Interviewer: The target is a RelE/ParE family toxin from a type II toxin-antitoxin system in Nesterenkonia. Its sequence is: MASKLHFTDLAIADLQRRWEYLDEVAGPEIADSDHFKIVDFCQTLLSTAESRSVRQDIAAGCRLAFYDKRIVVAYRVIRGHVEVVAVYSSRQDYESRLQAPARWSND

The starting design is a 94-residue minibinder: SEEDEEAEEILRGMGSAEEIKRYFRRLLEEGRLEEALRVAKALKKRIERSEPGSEEEREAREALKFAKSELPAELLRVGALELIREMAEVLVGR

The two are predicted to dock like this:
């Protein structure tokens, strides 16, 4: 069982970019609501993280969770905690983007 | 609440977004995340109570936008899940 949820700096940047976009096109109430719904979904990974297959074809230890068919959360399980490494729209080429080594760096 | 009124009192002496952002940034640097959240809440109240189109409203909106860009990121970085939930209630829900 995972006991902690962590977000990498790049995953936080993904969330911030999405928030800024939604704030611009739809306003702050929609942007805030979307942001916190995604964070709430990520928290559910603490109890369900290992039920999803590892996508070694993308990157070592990579797992994908899909929120509401719209959002792809890429994460890994490390020493009993879930680490979210990216948040993408499901319409983006997320598999290609996740092959970037920086997404999986410990730095 | 008493803590909420304290945040409003502290901000009463700050009219410019620059002053408020500087104070907010200091709170984040010092790890005073609960106080930072109360400042964001107080800014939301100031906007609601300001005359539409006023300088006060515009400055508060700029400061709140800064707070919304900085506080969630810091809460996520440190894993402060209960504060994240509180922030969501303040900013999105009632």
């Amino acid at each position: 069982m995972a006991s902690k949820l962590h977000f990498t700096d790049l995953a936080i940047a993904d969330l911030q970019r999405r928030w800024e976009y939604l704030d611009e096109v739809a306003g702050p109430e929609i942007a805030d609501s979307d942001h916190f719904k995604i964070v709430d979904f990520c928290q559910t990974l603490l109890s369900t993280a290992e039920s999803r297959s590892v996508r070694q074809d993308i990157a070592a230890g990579c797992r994908l969770a899909f929120y509401d068919k719209r959002i792809v959360v890429a994460y890994r399980v490390i020493r009993g905690h879930v680490e979210v490494v990216a948040v993408y729209s499901s319409r983006q080429d997320y598999e290609s983007r996740l092959q970037a080594p920086a997404r999986w760096s410990n730095d | 609440s008493e803590e909420d009124e304290e945040a409003e009192e502290i901000l009463r002496g700050m009219g410019s977004a620059e002053e408020i952002k500087r104070y907010f940034r200091r709170l984040l640097e010092e790890g005073r995340l609960e106080e930072a959240l109360r400042v964001a809440k107080a800014l939301k109240k100031r906007i609601e109570r300001s005359e539409p189109g006023s300088e006060e409203e515009r400055e508060a909106r700029e400061a709140l936008k800064f707070a919304k860009s900085e506080l969630p990121a810091e809460l996520l970085r440190v894993g402060a899940l209960e504060l994240i939930r509180e922030m969501a209630e303040v900013l999105v829900g009632r």

Where does it sit?

Designer: Its fourth and fifth helices cover a mostly helical site, where the target's Leu5, Phe7, Ile12, Trp19, Phe36 and Val39 offer nonpolar surface beside Asp9, Asp23 and Asp32. All structures and outcomes here are computed, not measured.

Interviewer: Binder Ile84 and Met87, in helix 5, both rest on target Phe36. After I84L and M87F, does the binder attach better?

Designer: Yes, it is predicted to, and this becomes the working design. Both residues still meet Phe36, while binder Lys65 and Ser69 gain contact with target Trp19, and Ser69 hydrogen-bonds to target Glu20. The helices may sit better, though neither mutation can be credited alone.

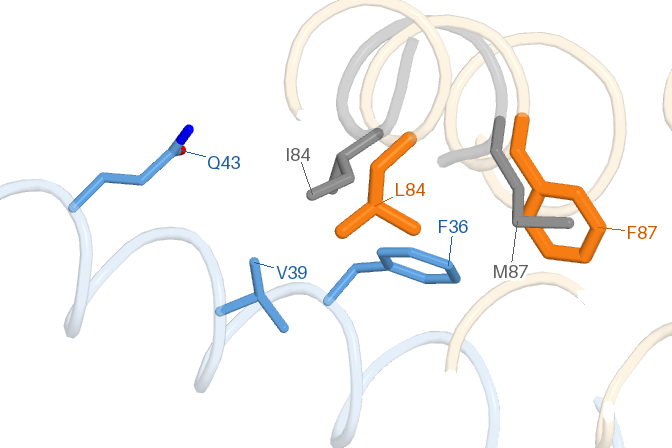
I84L and M87F are shown with old side chains gray, new ones orange, and target Phe36, Val39 and Gln43 blue. Here and below, any dashes link polar atoms that lie close in one sampled model; the text goes by what most predictions agree on, which may be fewer bonds.

Interviewer: Binder Arg77, in helix 4, forms a salt bridge with target Asp9, and binder Arg85 grazes target Gln43. Do R77A and R85E undermine the working design?

Designer: Yes, severely: no reliable pose is predicted. Losing the charge pair may contribute.

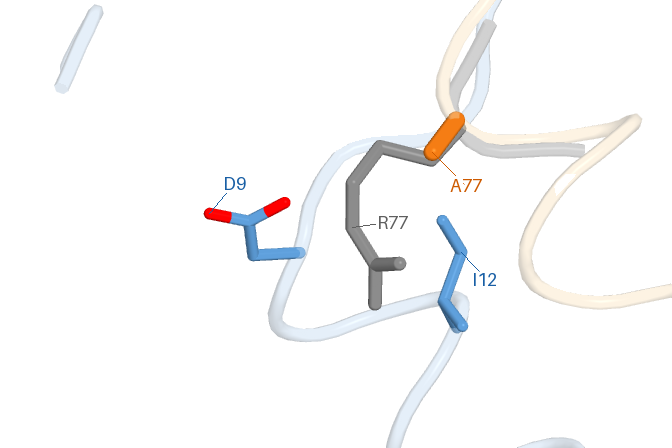
R77A is shown beside target Asp9 and Ile12.

Interviewer: A73P changes a helix 4 alanine that brushes target Ile12 and Gln16, and R77H replaces the bridging arginine. Do they strengthen or weaken the complex?

Designer: They greatly weaken the predicted complex, leaving its arrangement uncertain. Proline may distort the helix, and histidine is shorter than arginine and mostly neutral.

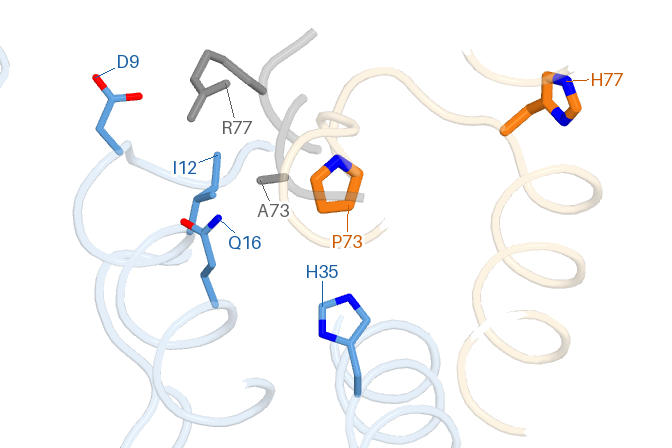
A73P and R77H are overlaid on the earlier pose near target Asp9, Ile12 and Gln16.

Interviewer: In helix 5, Leu81 touches target Leu5 and Ala88 touches target Phe36. With L81I and A88I, is binding tighter?

Designer: No, predicted binding is far weaker, with no dependable pose. Isoleucine branches close to the backbone and may crowd either position.

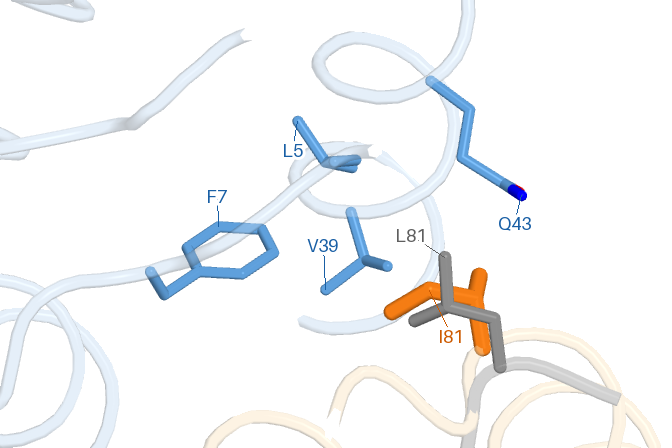
L81I is shown among target Leu5, Phe7, Val39 and Gln43.

Interviewer: A73T and R77L alter the light touch on target Ile12 and Gln16 and the bridge to Asp9. Is binding diminished?

Designer: Yes, in the prediction, and the pose changes. Binder Thr73 lies against target Phe7 and hydrogen-bonds to its backbone, while binder Leu77 meets target Gln43. These contacts apparently cannot make up for the original arrangement.

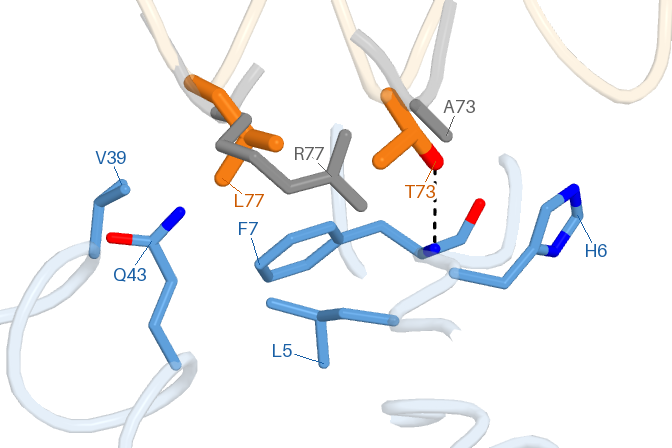
A73T and R77L appear near target Phe7 and Gln43, with the old binder overlaid on the new pose.

Interviewer: In helix 4, Lys65 touches target Trp19 and pairs with Asp23. Binder Ser69 also touches Trp19 and hydrogen-bonds to target Gln16 and Glu20. Do K65M and S69G improve attachment?

Designer: No, modelled attachment is much poorer, without a settled pose. Methionine lacks the charge and glycine the hydroxyl, so either could be responsible.

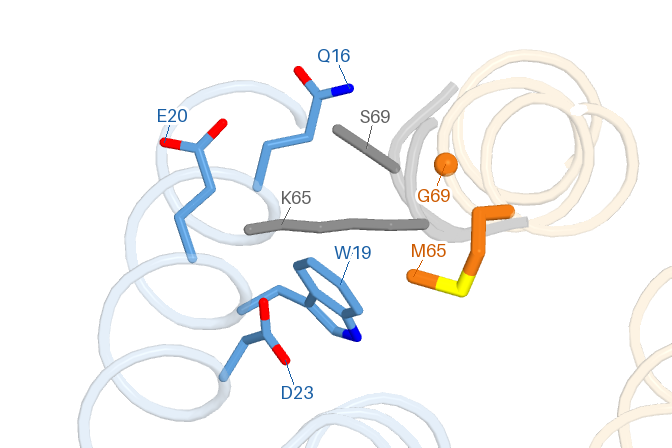
K65M and S69G are shown with target Gln16, Trp19, Glu20 and Asp23.

Interviewer: Also in helix 4, Glu70 hydrogen-bonds to target Gln16, and Leu76 nestles among target Phe7, Ile12 and Val39. Do E70P and L76N undermine the interface?

Designer: Yes, badly, and the prediction cannot place the binder reliably. Proline may disturb the helix, while asparagine brings a polar amide into oily surroundings.

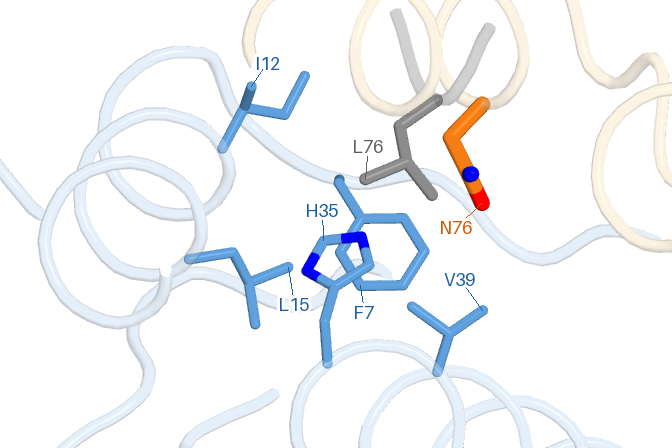
L76N is overlaid on the earlier pose among target Phe7, Ile12 and Val39.

Interviewer: A73E and R77Q change the alanine near target Ile12 and Gln16 and the arginine paired with Asp9. Is the complex stronger or weaker?

Designer: Far weaker, as computed, with no clear pose. Making the binder more negative near an acidic target residue may be unfavorable.

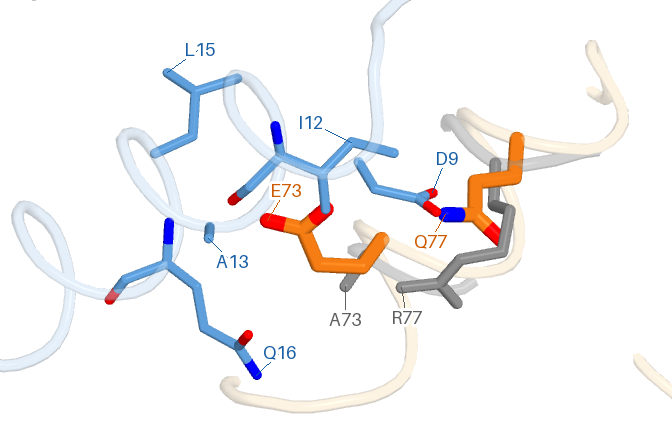
A73E and R77Q are overlaid on the earlier pose beside target Asp9, Ile12 and Gln16.

Interviewer: Binder Leu76 contacts target Phe7, Ile12 and Val39, and binder Phe87 contacts target Phe36. Does a design with L76V and F87D bind more tightly?

Designer: No, expected binding is much weaker, and placement is uncertain. Valine may fall short of its partners, and aspartate probably suits the aromatic surface poorly.

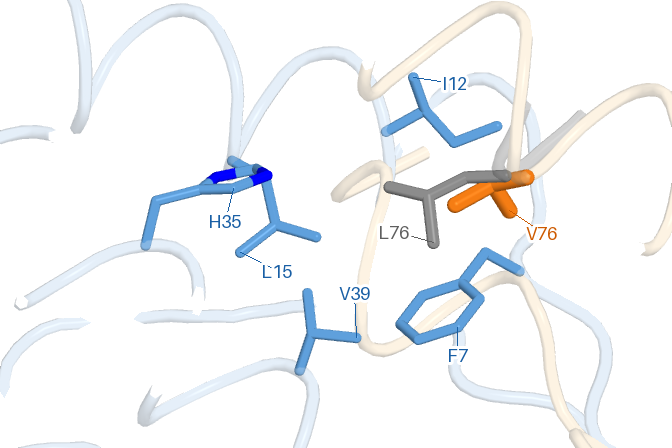
L76V is overlaid on the earlier pose near target Phe7, Ile12 and Val39.

Interviewer: R77N alone replaces the partner of target Asp9. Is binding diminished?

Designer: Yes, predicted binding falls sharply, and no convincing pose emerges. This isolates position 77, suggesting that arginine's charge, reach or both matter.

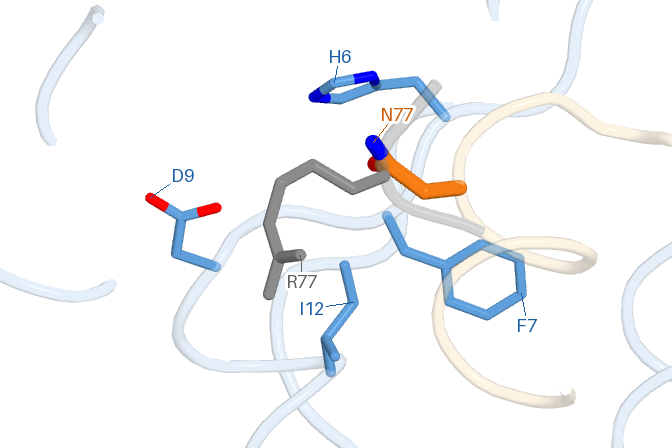
R77N is shown with target Phe7, Asp9 and Ile12.

Interviewer: S69G alone changes the serine contacting target Gln16, Trp19 and Glu20. Does the binder attach better?

Designer: No, it is predicted to attach far less well, with no trustworthy pose. Glycine probably costs both side-chain hydrogen bonding and helix stability.

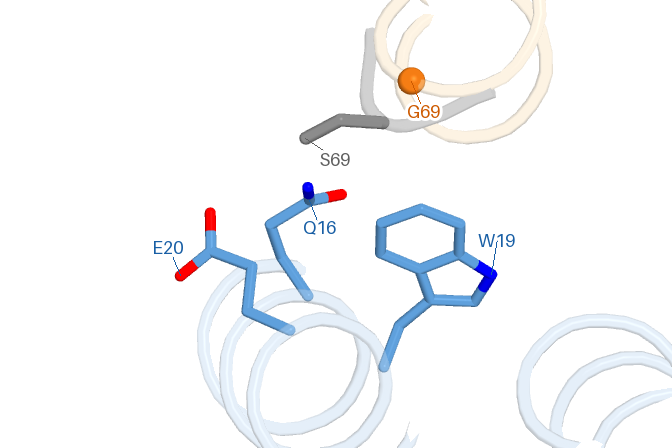
S69G is shown beside target Gln16, Trp19 and Glu20.

Interviewer: Binder Leu81 leans on target Leu5. Does L81F undermine the working design?

Designer: No, it builds on it in the prediction and is carried forward. Phe81 reaches both Leu5 and Phe7 on the target's strand, so the larger ring probably covers more nonpolar surface. Binder Arg77 also gains contact with target Ile12, while binder Pro72 eases off target His35.

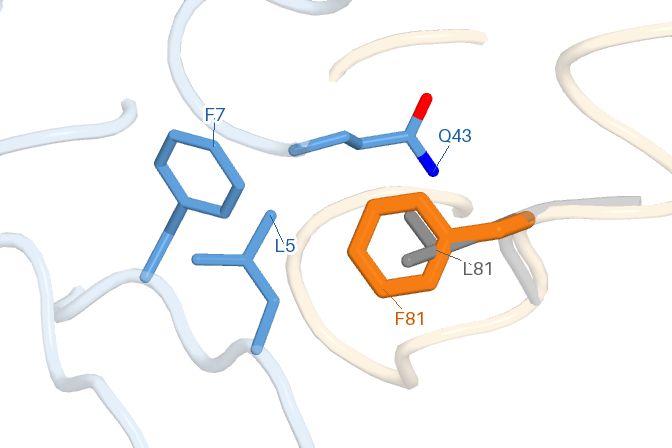
L81F is shown with target Leu5, Phe7 and Gln43.

Interviewer: Binder Lys68 lies against target Trp19 and pairs with Asp32, while binder Arg77 contacts target Asp9 and Ile12. Do K68R and R77L strengthen or weaken the complex?

Designer: They weaken the modelled complex greatly, leaving the pose unresolved. Losing Arg77 could suffice, so K68R cannot be judged separately.

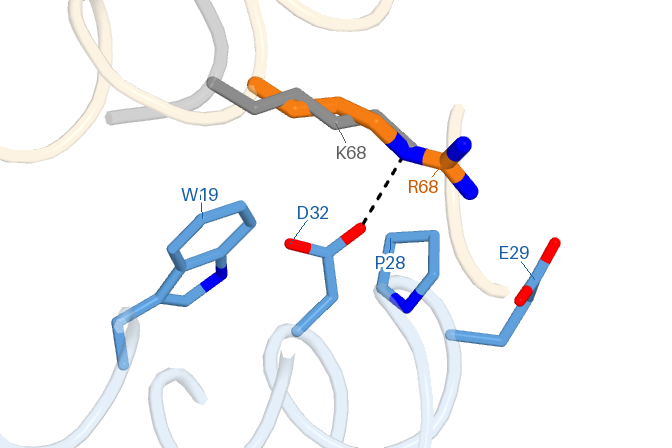
K68R is shown near target Trp19 and Asp32.

Interviewer: Binder Ala88 sits against target Phe36. Does A88I alone give tighter binding?

Designer: No, computed binding is far weaker. Ile88 still touches Phe36, and binder Arg85 gains a salt bridge to target Asp40, but binder Ser69 loses target Trp19 and Glu20. The extra bulk may shift the binder at helix 4's expense.

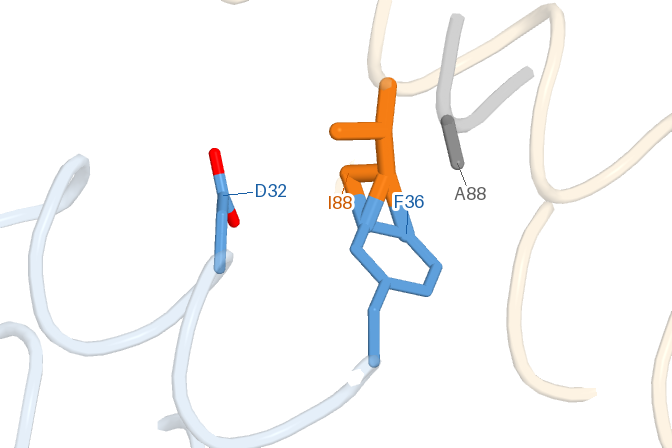
A88I is shown beside target Asp32 and Phe36.

Interviewer: R77D changes the arginine touching target Asp9 and Ile12. Is binding diminished?

Designer: Yes, greatly, according to the prediction, which finds no firm pose. The new aspartate probably repels Asp9.

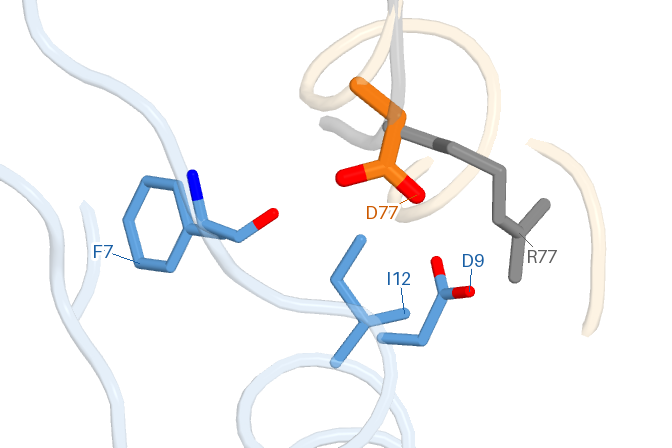
R77D is overlaid on the earlier pose near target Phe7, Asp9 and Ile12.

Interviewer: Binder Phe81 covers target Leu5 and Phe7. After F81E, is attachment better?

Designer: No, predicted attachment is poorer. Glu81 only skims target Leu5 and Gln43, although binder Arg94 picks up target Lys37. A carboxylate is probably a poor match for this nonpolar patch.

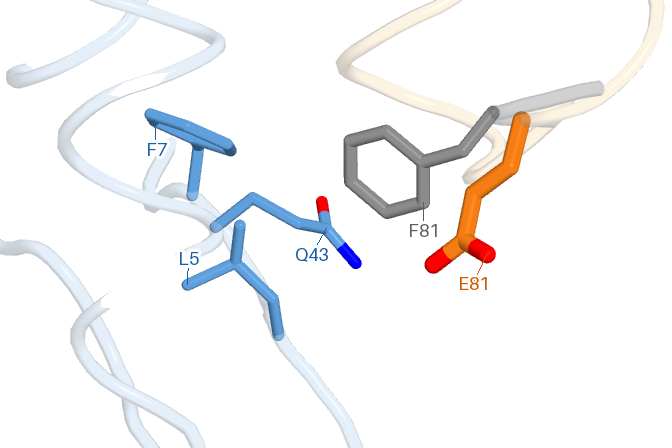
F81E is shown with target Leu5, Phe7 and Gln43.

Interviewer: F81H swaps that same ring over target Leu5 and Phe7 for another. Does it undermine the working design?

Designer: Yes, the predicted loss is large. His81 hydrogen-bonds to target Gln43 but gives up the packing, suggesting that hydrophobicity matters more than simply having a ring. The contacts don't explain why the loss exceeds glutamate's.

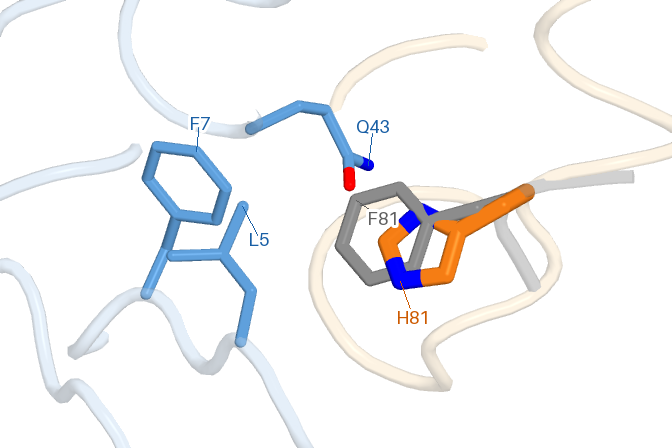
F81H is shown beside target Leu5, Phe7 and Gln43.

Interviewer: R77Q changes the partner of target Asp9 and Ile12, and F81I that of target Leu5 and Phe7. Is binding tighter?

Designer: No, it is expected to be far weaker, with no reliable placement. Losing the charge and losing the broad ring may both contribute.

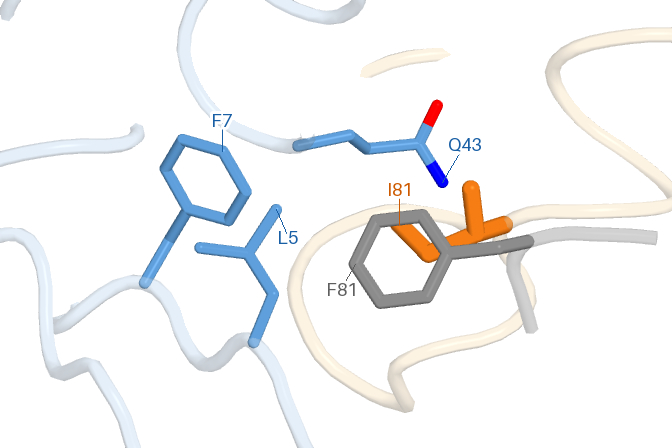
F81I is shown near target Leu5, Phe7 and Gln43.

Interviewer: Binder Arg46, in helix 3, has no steady target contact, and Pro72, in helix 4, just grazes target His35. Do R46K and P72F strengthen or weaken the complex?

Designer: They greatly strengthen the predicted complex, and both join the working design. Lys46 makes no steady contact, whereas Phe72 fits against target Trp19, His35 and Phe36. Binder Phe81 and Leu84 gain target Val39, though binder Phe87 leaves Phe36. Filling an aromatic hollow and removing a helical proline are plausible reasons, but P72F is never tried alone.

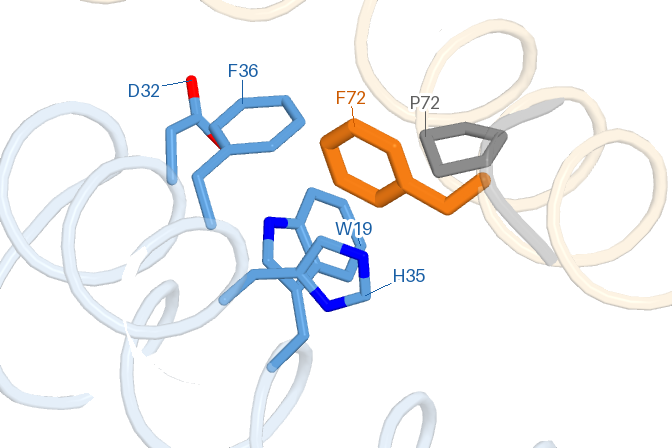
P72F is shown among target Trp19, Asp32, His35 and Phe36.

Interviewer: Which design is best overall?

Designer: The one carrying R46K, P72F, L81F, I84L and M87F, predicted to bind far better than the start, with a confidently modelled interface: SEEDEEAEEILRGMGSAEEIKRYFRRLLEEGRLEEALRVAKALKKKIERSEPGSEEEREAREALKFAKSELFAELLRVGAFELLREFAEVLVGR

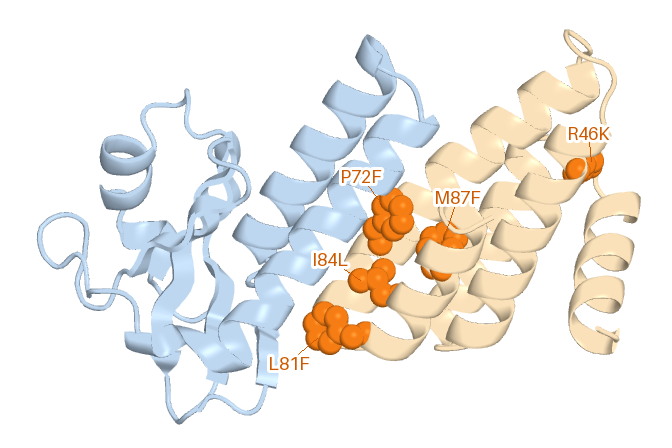
The final complex shows the target pale blue, the binder pale orange and the changed side chains as orange spheres.

Interviewer: What does this target want from a binder?

Designer: The predictions favor a nonpolar core: phenylalanine at binder position 72 against target Trp19, His35 and Phe36, leucine at 76 against target Phe7, Ile12 and Val39, and phenylalanine at 81 over target Leu5 and Phe7. Leucine at 84 and a small alanine at 88 suit target Phe36. The evidence for 72, 76 and 84 comes only from paired mutations.

Around that core, they favor binder Ser69 hydrogen-bonding to target Gln16, with binder Lys65 and Lys68 paired to target Asp23 and Asp32. Binder Arg77 seems worth keeping, since every design replacing it fares worse, although it is not among the final design's firm contacts. They disfavor glycine at 69, polar residues at 81, isoleucine's bulk at 88 and, more tentatively, proline within helix 4.